# Reading a minibinder interface, swap by swap

A lone tryptophan, set in a loop, is the most distinctive residue of this site on a TIGR01741 family protein from Bacillus. Elsewhere in the site, acidic side chains mix with hydrophobic ones along helices, strands and loops. Our binder is a helical minibinder of 74 residues.

Target sequence: METKKMEIIYQEIGTKIDEIIPGEWNEIYLYAELSEDSTEAYFFFTSPKKDGFVYSNNIPKVYGVDEGIYDDLLFELYDALEKLREEFKKNEQELWTNLTLILHDSGKFKIEYDYTDVLSPEHNPTEREIIWKYKYLGITPDNENDKIRLANYLKNIEGK

Starting binder: MSDRELFLAILSGRNAYTQEEIEKFIYDTLKENKDLVLSNPDLAPYLLMSRGIPYKTIYQNQEYVAKVIEKLRQ

Computed backbone of the complex, before any changes:
């Protein structure tokens, strides 16, 4: 369910992501994971001047951006994401634990909420990132250990 | 009515200033703080951000920022 205030917060989130990316972009895929105690977010984007996806945390290296400036901008994005979670709380909505936001340079966007208890002992942050990248970006990992983790996950969901 | 159209408007309408207006604001800001900028050129992005210019705009104009600093040395 979306409200006018949620729409404003969505626009704030999109604006922050746009501000973090120094150059041009075509597609953005954001993953965010929030709890009472923490906020973690990263995104991948495509650009007309670069091949493939650029990982948000590689922006300082890829664009020559000061890490301190990047960190400050990232914390502003975290603040906007926290505002969104607070809006759900204020409206007595069920609280999501993670979301995926997809934004295109046409202005089209999609947001998917997920309510999985990501803090349960059976959840692994590294596996979540690998699975997320496969599901949303179509990327398989480069190193052998992560390939095995993905393969085991895919076998498990096929066996069910 | 699509909320995506509002989102597009935010991203597209962000361009409220011409390139000339952006350059004038950068020039005026650096000139007003000439001694600081010439002594500490690496602080120019932080100064510009503190005056409300998004980092993305500063990055896209970084060659102009460098040219202004060189002009101010003369």
């Amino acid at each position: 369910m979306e409200t006018k205030k949620m729409e404003i917060i969505y626009q704030e989130i999109g604006t922050k992501i746009d501000e973090i990316i120094p150059g041009e972009w075509n597609e953005i895929y954001l993953y965010a994971e929030l709890s009472e105690d923490s906020t973690e977010a990263y995104f991948f984007f495509t650009s007309p001047k670069k091949d493939g996806f650029v990982y948000s945390n590689n922006i300082p290296k890829v664009y020559g951006v000061d890490e301190g400036i990047y960190d400050d901008l990232l914390f502003e994005l975290y603040d906007a994401l926290e505002k969104l979670r607070e809006e759900f709380k204020k409206n007595e909505q069920e609280l999501w634990t993670n979301l995926t936001l997809i934004l295109h340079d046409s202005g089209k966007f999609k947001i998917e909420y997920d309510y999985t208890d990501v803090l349960s002992p059976e959840h692994n942050p590294t596996e979540r990132e690998i699975i997320w990248k496969y599901k949303y970006l179509g990327i398989t990992p480069d190193n052998e250990n992560d390939k095995i983790r993905l393969a085991n996950y895919l076998k498990n969901i096929e066996g069910k | 009515m699509s909320d995506r159209e509002l989102f597009l408007a935010i991203l597209s309408g962000r361009n409220a200033y011409t390139q000339e207006e952006i350059e004038k604001f950068i020039y005026d800001t650096l000139k007003e703080n000439k001694d600081l900028v010439l002594s500490n050129p690496d602080l120019a992005p932080y100064l510009l951000m503190s005056r409300g210019i998004p980092y993305k705009t500063i990055y896209q104009n970084q060659e102009y920022v460098a040219k202004v600093i060189e002009k101010l040395r003369q």

Every structure and binding effect here comes from computed models of the complex, with nothing measured. Each design is made from, and compared with, the best so far, called the working design. Target residues are always labelled as such; all others are the binder's.

## Design 1: Y55D/K56L/Y59E

Problem: In helix 4, Y55 rests against target V65, I69 and L73, and Y59 against target P22, Y63 and V65. K56 forms a salt bridge with target D18 and hydrogen bonds to the target backbone at D18, I21 and G23. Would Y55D/K56L/Y59E outcompete the starting binder?

Solution: No, it is predicted to lose, and no reliable pose emerges. Putting acids against hydrophobic surface while removing a charge pair is probably costly, though we cannot divide the blame.

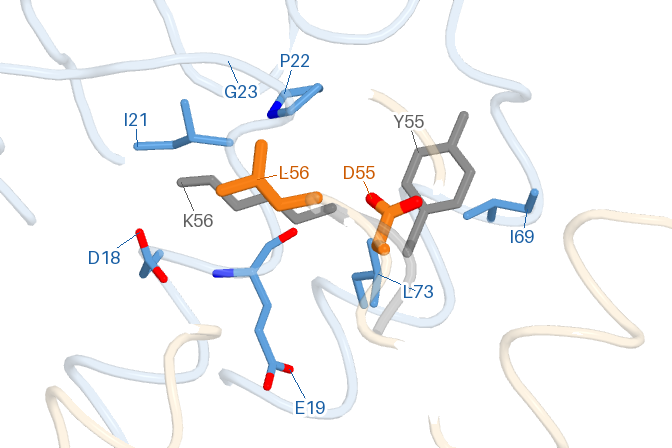
K56L and Y55D, laid onto the earlier pose near target D18, E19, I69 and L73, with old side chains gray, new ones orange and target residues blue. These views use one predicted model apiece and draw its polar contacts as dashes; only those that persist from model to model count as bonds in the text.

## Design 2: Y59R

Problem: Besides lying against target P22, Y63 and V65, Y59 hydrogen-bonds to the backbone of target Y63. Would Y59R alone hurt binding?

Solution: Yes, it's predicted to hurt, so we keep the start. The model again cannot place the binder with confidence. Flexible, charged arginine seems a poor substitute for a ring on this largely nonpolar patch.

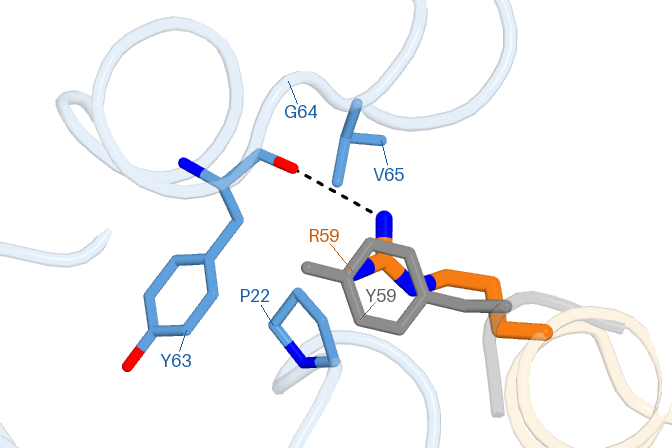
Y59R beside target P22, Y63 and V65.

## Design 3: Y46R

Problem: Y46, in helix 3, hydrogen-bonds to target D66 and leans on target I69. In the model, does Y46R tighten or loosen the complex?

Solution: It tightens the modelled complex and becomes the working design. Arginine still touches target I69, while forming a salt bridge with target D72 and a hydrogen bond to the backbone of target G68. Its long stem likely preserves packing as its charged tip reaches an acid.

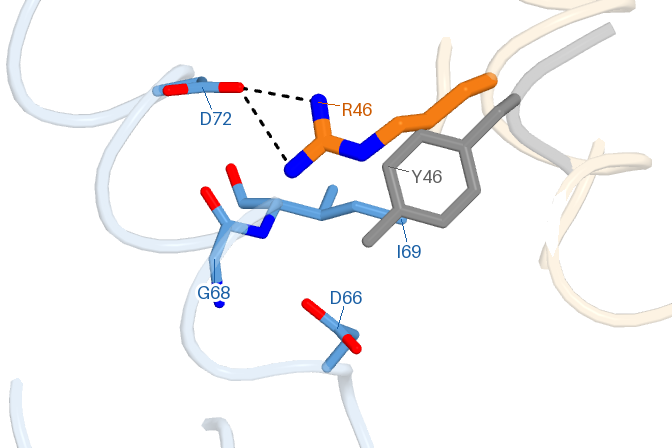
Y46R among target D66, G68, I69 and D72.

## Design 4: R4Y

Problem: R4, in helix 1, only grazes target G107. Is binding preserved with R4Y?

Solution: Yes, predicted binding is essentially preserved, and the working design stays. Tyrosine grazes the same glycine, so neither side chain appears to contribute much. Changes elsewhere, including a hydrogen bond from Q60 to the backbone of target P22, bring no net benefit.

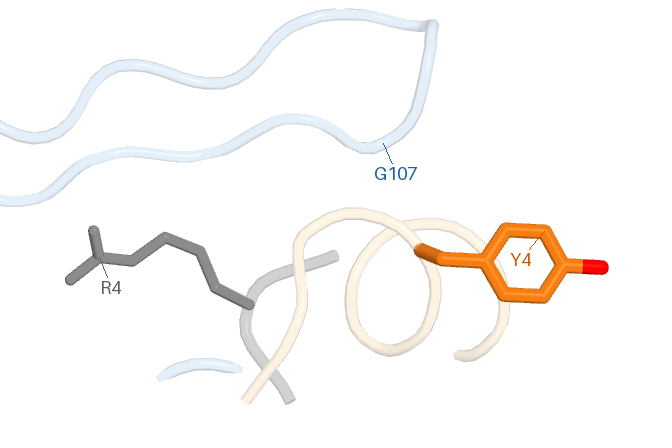
R4Y near target G107, with the old binder laid onto the new pose.

## Design 5: D3E/P54Y

Problem: D3, in helix 1, has no steady target contact, while loop residue P54 touches target E19. Is D3E/P54Y a gain, a loss or neutral?

Solution: Neutral, by prediction, and it is not kept. E3 reaches target K108. Y54 lies along target T15 and E19, hydrogen-bonding to their backbones and to target D18. These added contacts don't explain the level result; perhaps they merely repay the cost of displacing water.

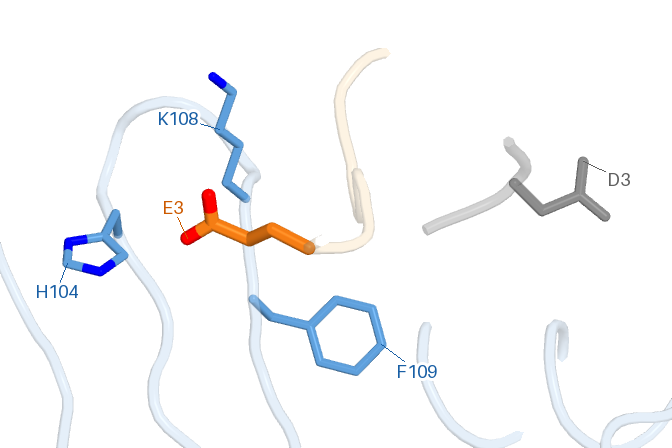
D3E near target H104, K108 and F109, with the old binder laid onto the new pose.

## Design 6: E21Q

Problem: E21, in helix 2, makes no lasting contact with the target. What happens to binding with E21Q?

Solution: Predicted binding stays level, and we leave the swap behind. Glutamine finds no partner either, which may be why removing the charge matters little.

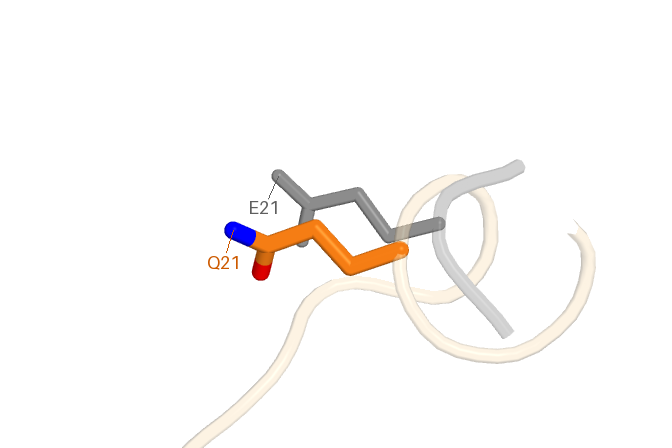
E21Q, with no target residue close enough to draw.

## Design 7: R4N/K56F

Problem: R4 skims target G107, while K56 pairs with target D18 and bonds to the nearby target backbone. Would R4N/K56F outcompete the working design?

Solution: No, it is expected to lose and is dropped. N4 brushes target S106 and G107, and F56 retains only packing against target E19. Since position 4 has tolerated change, the likelier culprit is phenylalanine, whose ring offers neither charge nor hydrogen bond donors.

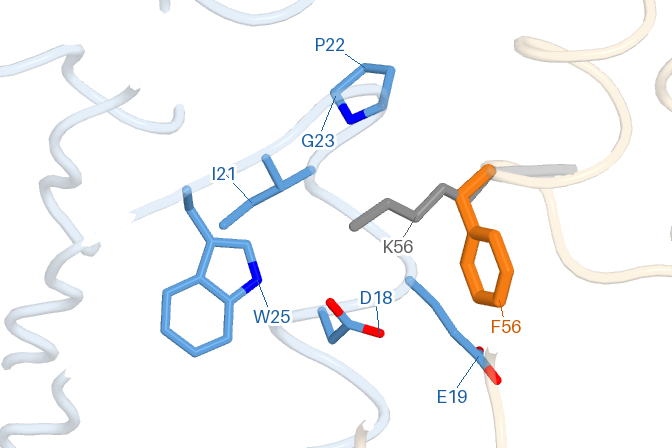
K56F beside target D18, E19, I21, P22 and G23.

## Design 8: L8F/L11V

Problem: In helix 1, L8 has no steady target partner and L11 just reaches target D18. Would L8F/L11V hurt binding?

Solution: No, the model suggests no real effect, so the working design stands. The pose shifts: F8 settles against target Q11, G14, L103 and G107, while V11 makes no steady contact. The binder may simply trade one seating for an equivalent one.

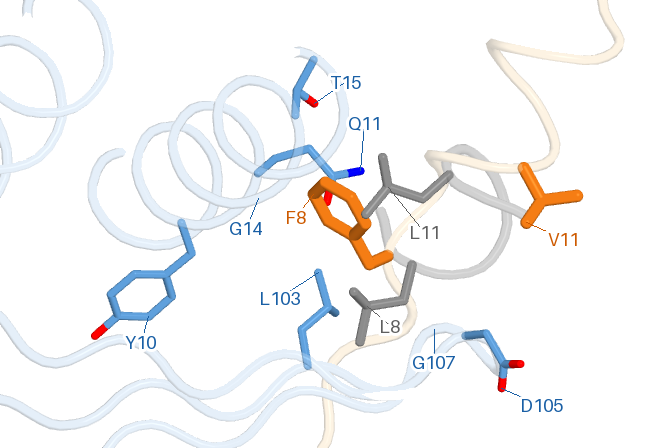
L8F and L11V with target Q11, G14, L103 and G107.

## Design 9: R14K/R46Y/P54D

Problem: Loop residue R14 forms a salt bridge with target D18, R46 forms one with target D72, and P54 touches target E19. Does R14K/R46Y/P54D tighten or loosen the complex?

Solution: It loosens the modelled complex and is discarded. K14 keeps its bridge, but Y46 gives up target D72, and D54 puts negative charge beside target E19. Undoing Y46R probably hurts, and repulsion may add to the cost.

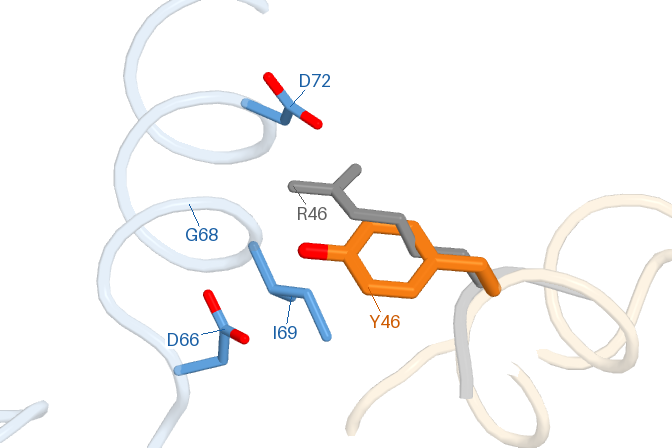
R46Y among target D66, G68, I69 and D72.

## Design 10: R4P

Problem: R4 sits near the start of helix 1, in glancing contact with target G107. Is binding preserved with R4P?

Solution: Yes, essentially preserved in the model, though the swap is not adopted. Proline makes the same faint contact. It often breaks helices but is better tolerated in their first turn, which may apply here.

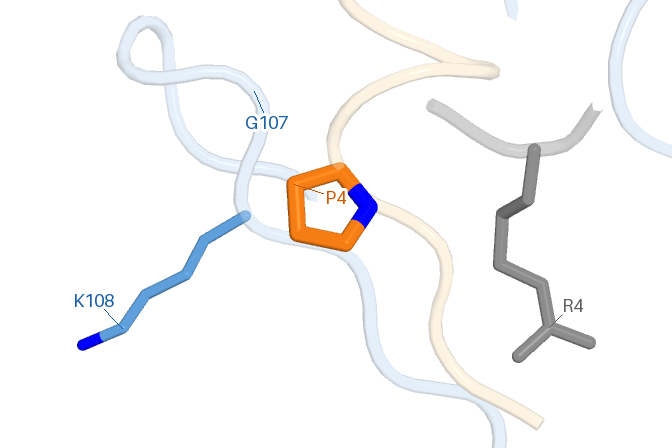
R4P near target G107 and K108, with the old binder laid onto the new pose.

## Design 11: R4M/K56Y

Problem: R4 hardly meets target G107, whereas K56 engages target D18 and the backbone of target I21 and G23. Is R4M/K56Y a gain, a loss or neutral?

Solution: A predicted loss, so neither swap stays. M4 forms a backbone hydrogen bond with target G107, but Y56 merely rests on target E19. R14 takes over the lysine's backbone partners, apparently without compensating. Both aromatic replacements suggest that this spot prefers a positively charged donor.

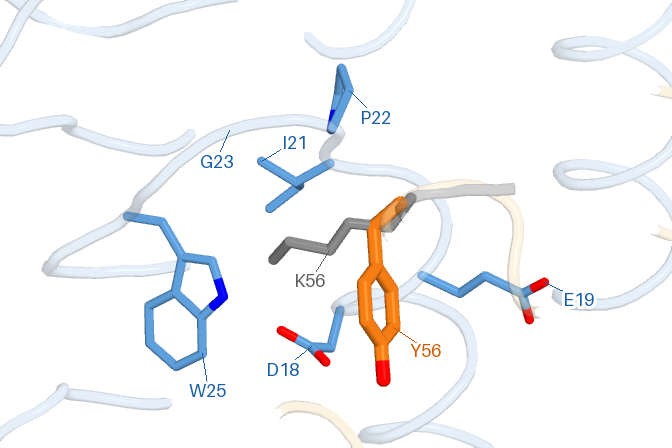
K56Y beside target D18, E19, I21, P22 and G23.

## Design 12: R4Y/F25E/P54Y

Problem: R4 grazes target G107, F25 in helix 2 has no steady target contact, and P54 touches target E19. What happens to binding with R4Y/F25E/P54Y?

Solution: Predicted binding improves, giving a new working design. Y54 again packs along target T15 and E19, bonding to their backbones and to target D18. Y4 and E25 lack steady contacts, while I10 gains target L103. Y54 is a tempting explanation, but P54Y and R4Y both appear in earlier neutral designs and F25E is untested alone, so the credit belongs to the combination.

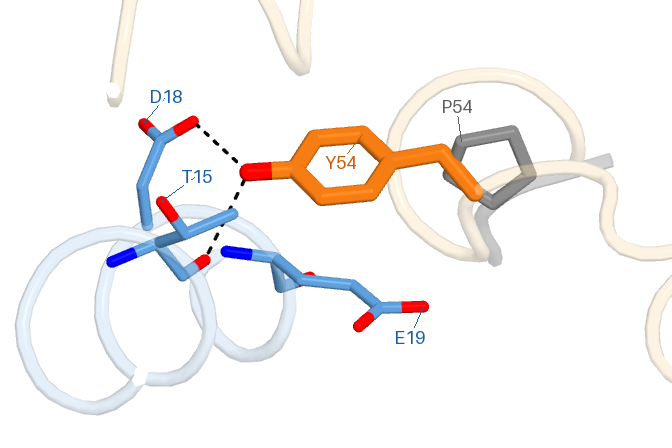
P54Y beside target T15, D18 and E19.

## Design 13: I10R/L11V

Problem: In helix 1, I10 lies against target G14, D18 and L103, while L11 now has no steady partner. Would I10R/L11V outcompete the working design?

Solution: Yes, the model suggests it would, and both swaps carry forward. The pose shifts, bringing V11 onto target W25, Y4 onto target Q11, and F7 onto target Q11 and G14. R10 only brushes target T15 and D18, so a reseated helix is a likelier explanation than charge pairing.

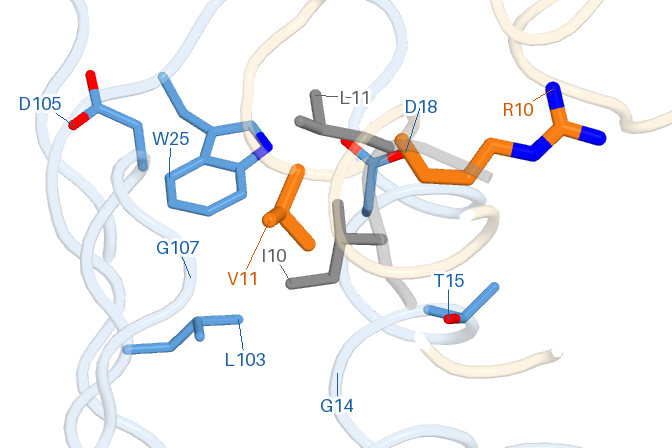
I10R and L11V with target T15, D18, W25 and L103.

## Design 14: A16L/K34R

Problem: Neither A16, in a loop, nor K34, in helix 2, steadily touches the target. Would A16L/K34R hurt binding?

Solution: No, it is actually predicted to help, and it becomes the working design. Neither new side chain engages the target. Elsewhere, Y4 gains a backbone hydrogen bond to target Q11, F7 meets target L103, and R10 settles on target T15. The effect seems indirect, and its cause is unclear.

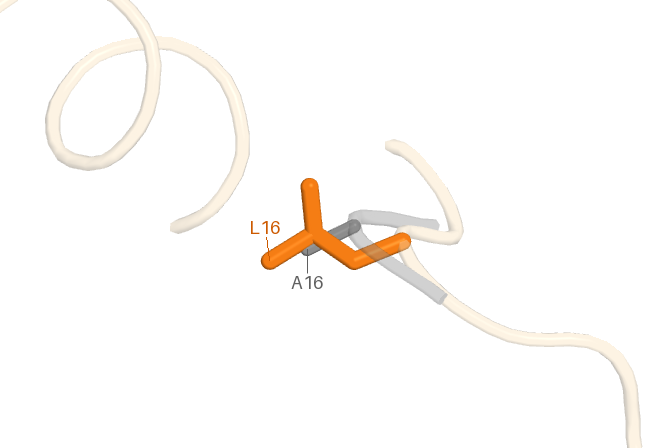
A16L, with no target residue within drawing range.

## Design 15: E21Q/K71E

Problem: E21 in helix 2 and K71 in helix 4 both lack steady target contacts. Does E21Q/K71E tighten or loosen the complex?

Solution: It loosens the computed complex and is set aside. Neither replacement engages the target, so contacts offer no explanation. E21Q's earlier neutral result casts suspicion on K71E, perhaps because added negative charge suits an acidic target poorly.

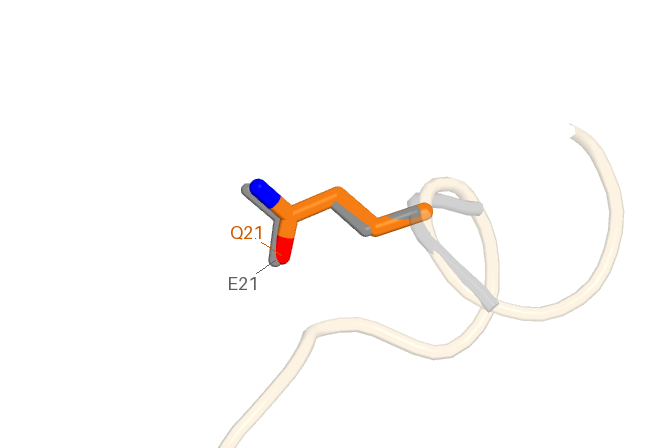
E21Q, with no target residue near enough to show.

## Design 16: A9L/R14K/I53L

Problem: A9 in helix 1 and loop residue R14 currently have no steady target partners, and loop residue I53 skims target E19. Is binding preserved with A9L/R14K/I53L?

Solution: No, predicted binding is sharply reduced, and the working design stays. None of the new residues holds a target contact, while Y4 loses target Q11 and F7 loses target G107. Altered packing within the binder may unseat helix 1, but this design cannot tell us which swap is responsible.

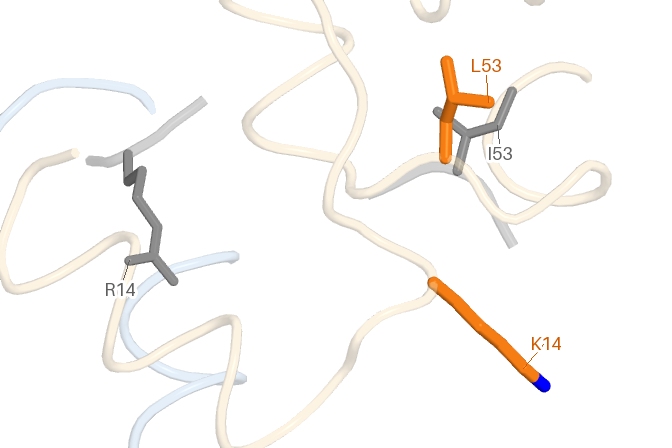
I53L and R14K, with no target residue close enough to draw.

## Design 17: N15S

Problem: N15 sits in a loop without lasting target contact. Is N15S a gain, a loss or neutral?

Solution: Neutral in the model, and not carried forward. Serine is likewise small, polar and unengaged, so the interface probably notices little.

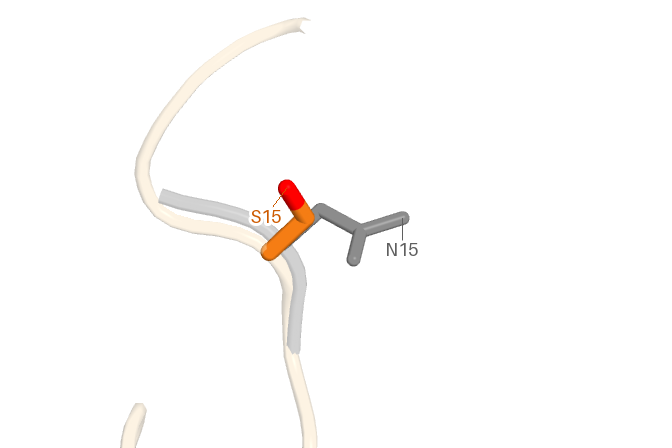
N15S, with no target residue within drawing range.

## Design 18: I53L

Problem: I53 lightly touches target E19 from the loop before helix 4. What happens to binding with I53L alone?

Solution: Predicted binding deteriorates, so isoleucine stays. Leucine makes the same light touch, leaving the loss unexplained by contacts. Isoleucine's branching near the backbone may help shape this loop. The drop is smaller than with A9L/R14K/I53L, suggesting that this swap accounts for only part of that result.

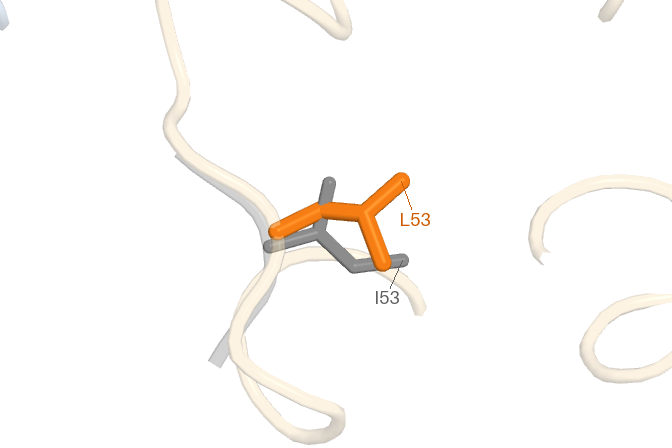
I53L, with no target residue near enough to show.

## Design 19: D3W

Problem: D3, early in helix 1, now grazes target I8 and Q11. Would D3W outcompete the working design?

Solution: No, it is predicted to lose by a wide margin and is dropped. The pose shifts, with W3 against target I102, H104, F109 and K110. Y4 trades target Q11 for target F109, and F7 loses target G107. Unlike the conservative glutamate tried earlier, the bulky ring seems to draw helix 1 into a poorer position.

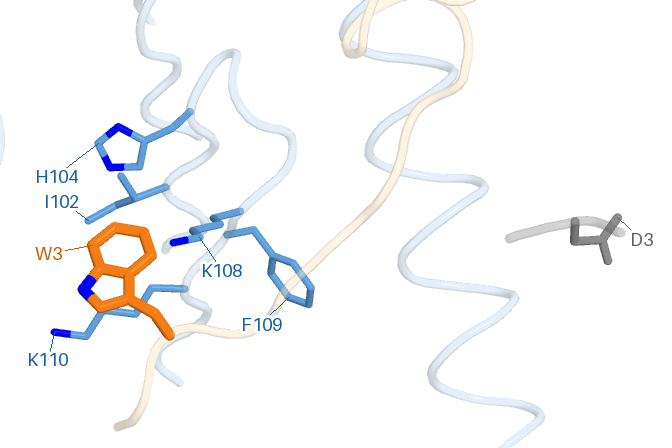
D3W near target I102, H104, F109 and K110, with the old binder laid onto the new pose.

## The final design

The best overall is design 14, carrying R4Y/I10R/L11V/A16L/F25E/K34R/Y46R/P54Y. It is predicted to bind far better than the start, and its interface is modelled with confidence.

Final binder: MSDYELFLARVSGRNLYTQEEIEKEIYDTLKENRDLVLSNPDLAPRLLMSRGIYYKTIYQNQEYVAKVIEKLRQ

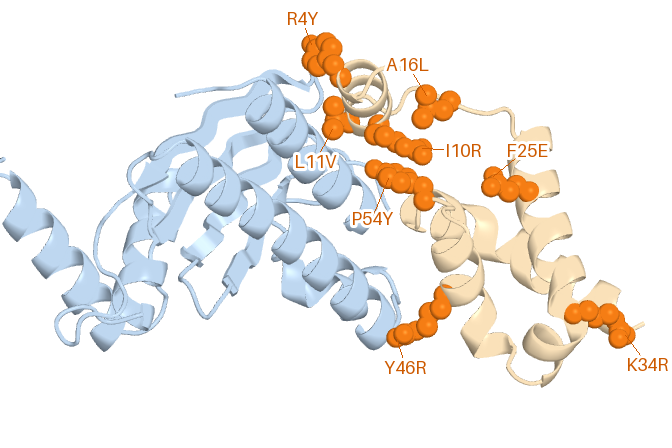
The whole final complex, with the target pale blue, the binder pale orange and side chains that differ from the start as orange spheres.

## What does this target want?

The predictions favor keeping the rings of helix 4: Y55 against target V65, I69 and L73, and Y59 against target P22, Y63 and V65. They also favor positive side chains that reach both acids and backbone, with K56 at target D18 and G23, and R46 at target D66, D72 and G68. Nonpolar P45 and M49 help cover target I69, while Y54 offers a ring and hydrogen bonds around target T15, D18 and E19, although its benefit is never isolated.

In helix 1, the favored arrangement places aromatic Y4 on target Q11, aromatic F7 across target G14, L103 and G107, long R10 on target T15, and compact V11 on target W25.

The models argue against aromatic residues at binder position 56, charge at 59, leucine at 53 and tryptophan at 3. More tentatively, they disfavor acids at 54, 55 and 71. Extra contacts alone do not ensure better predicted binding, so each swap is best judged by how the whole binder sits.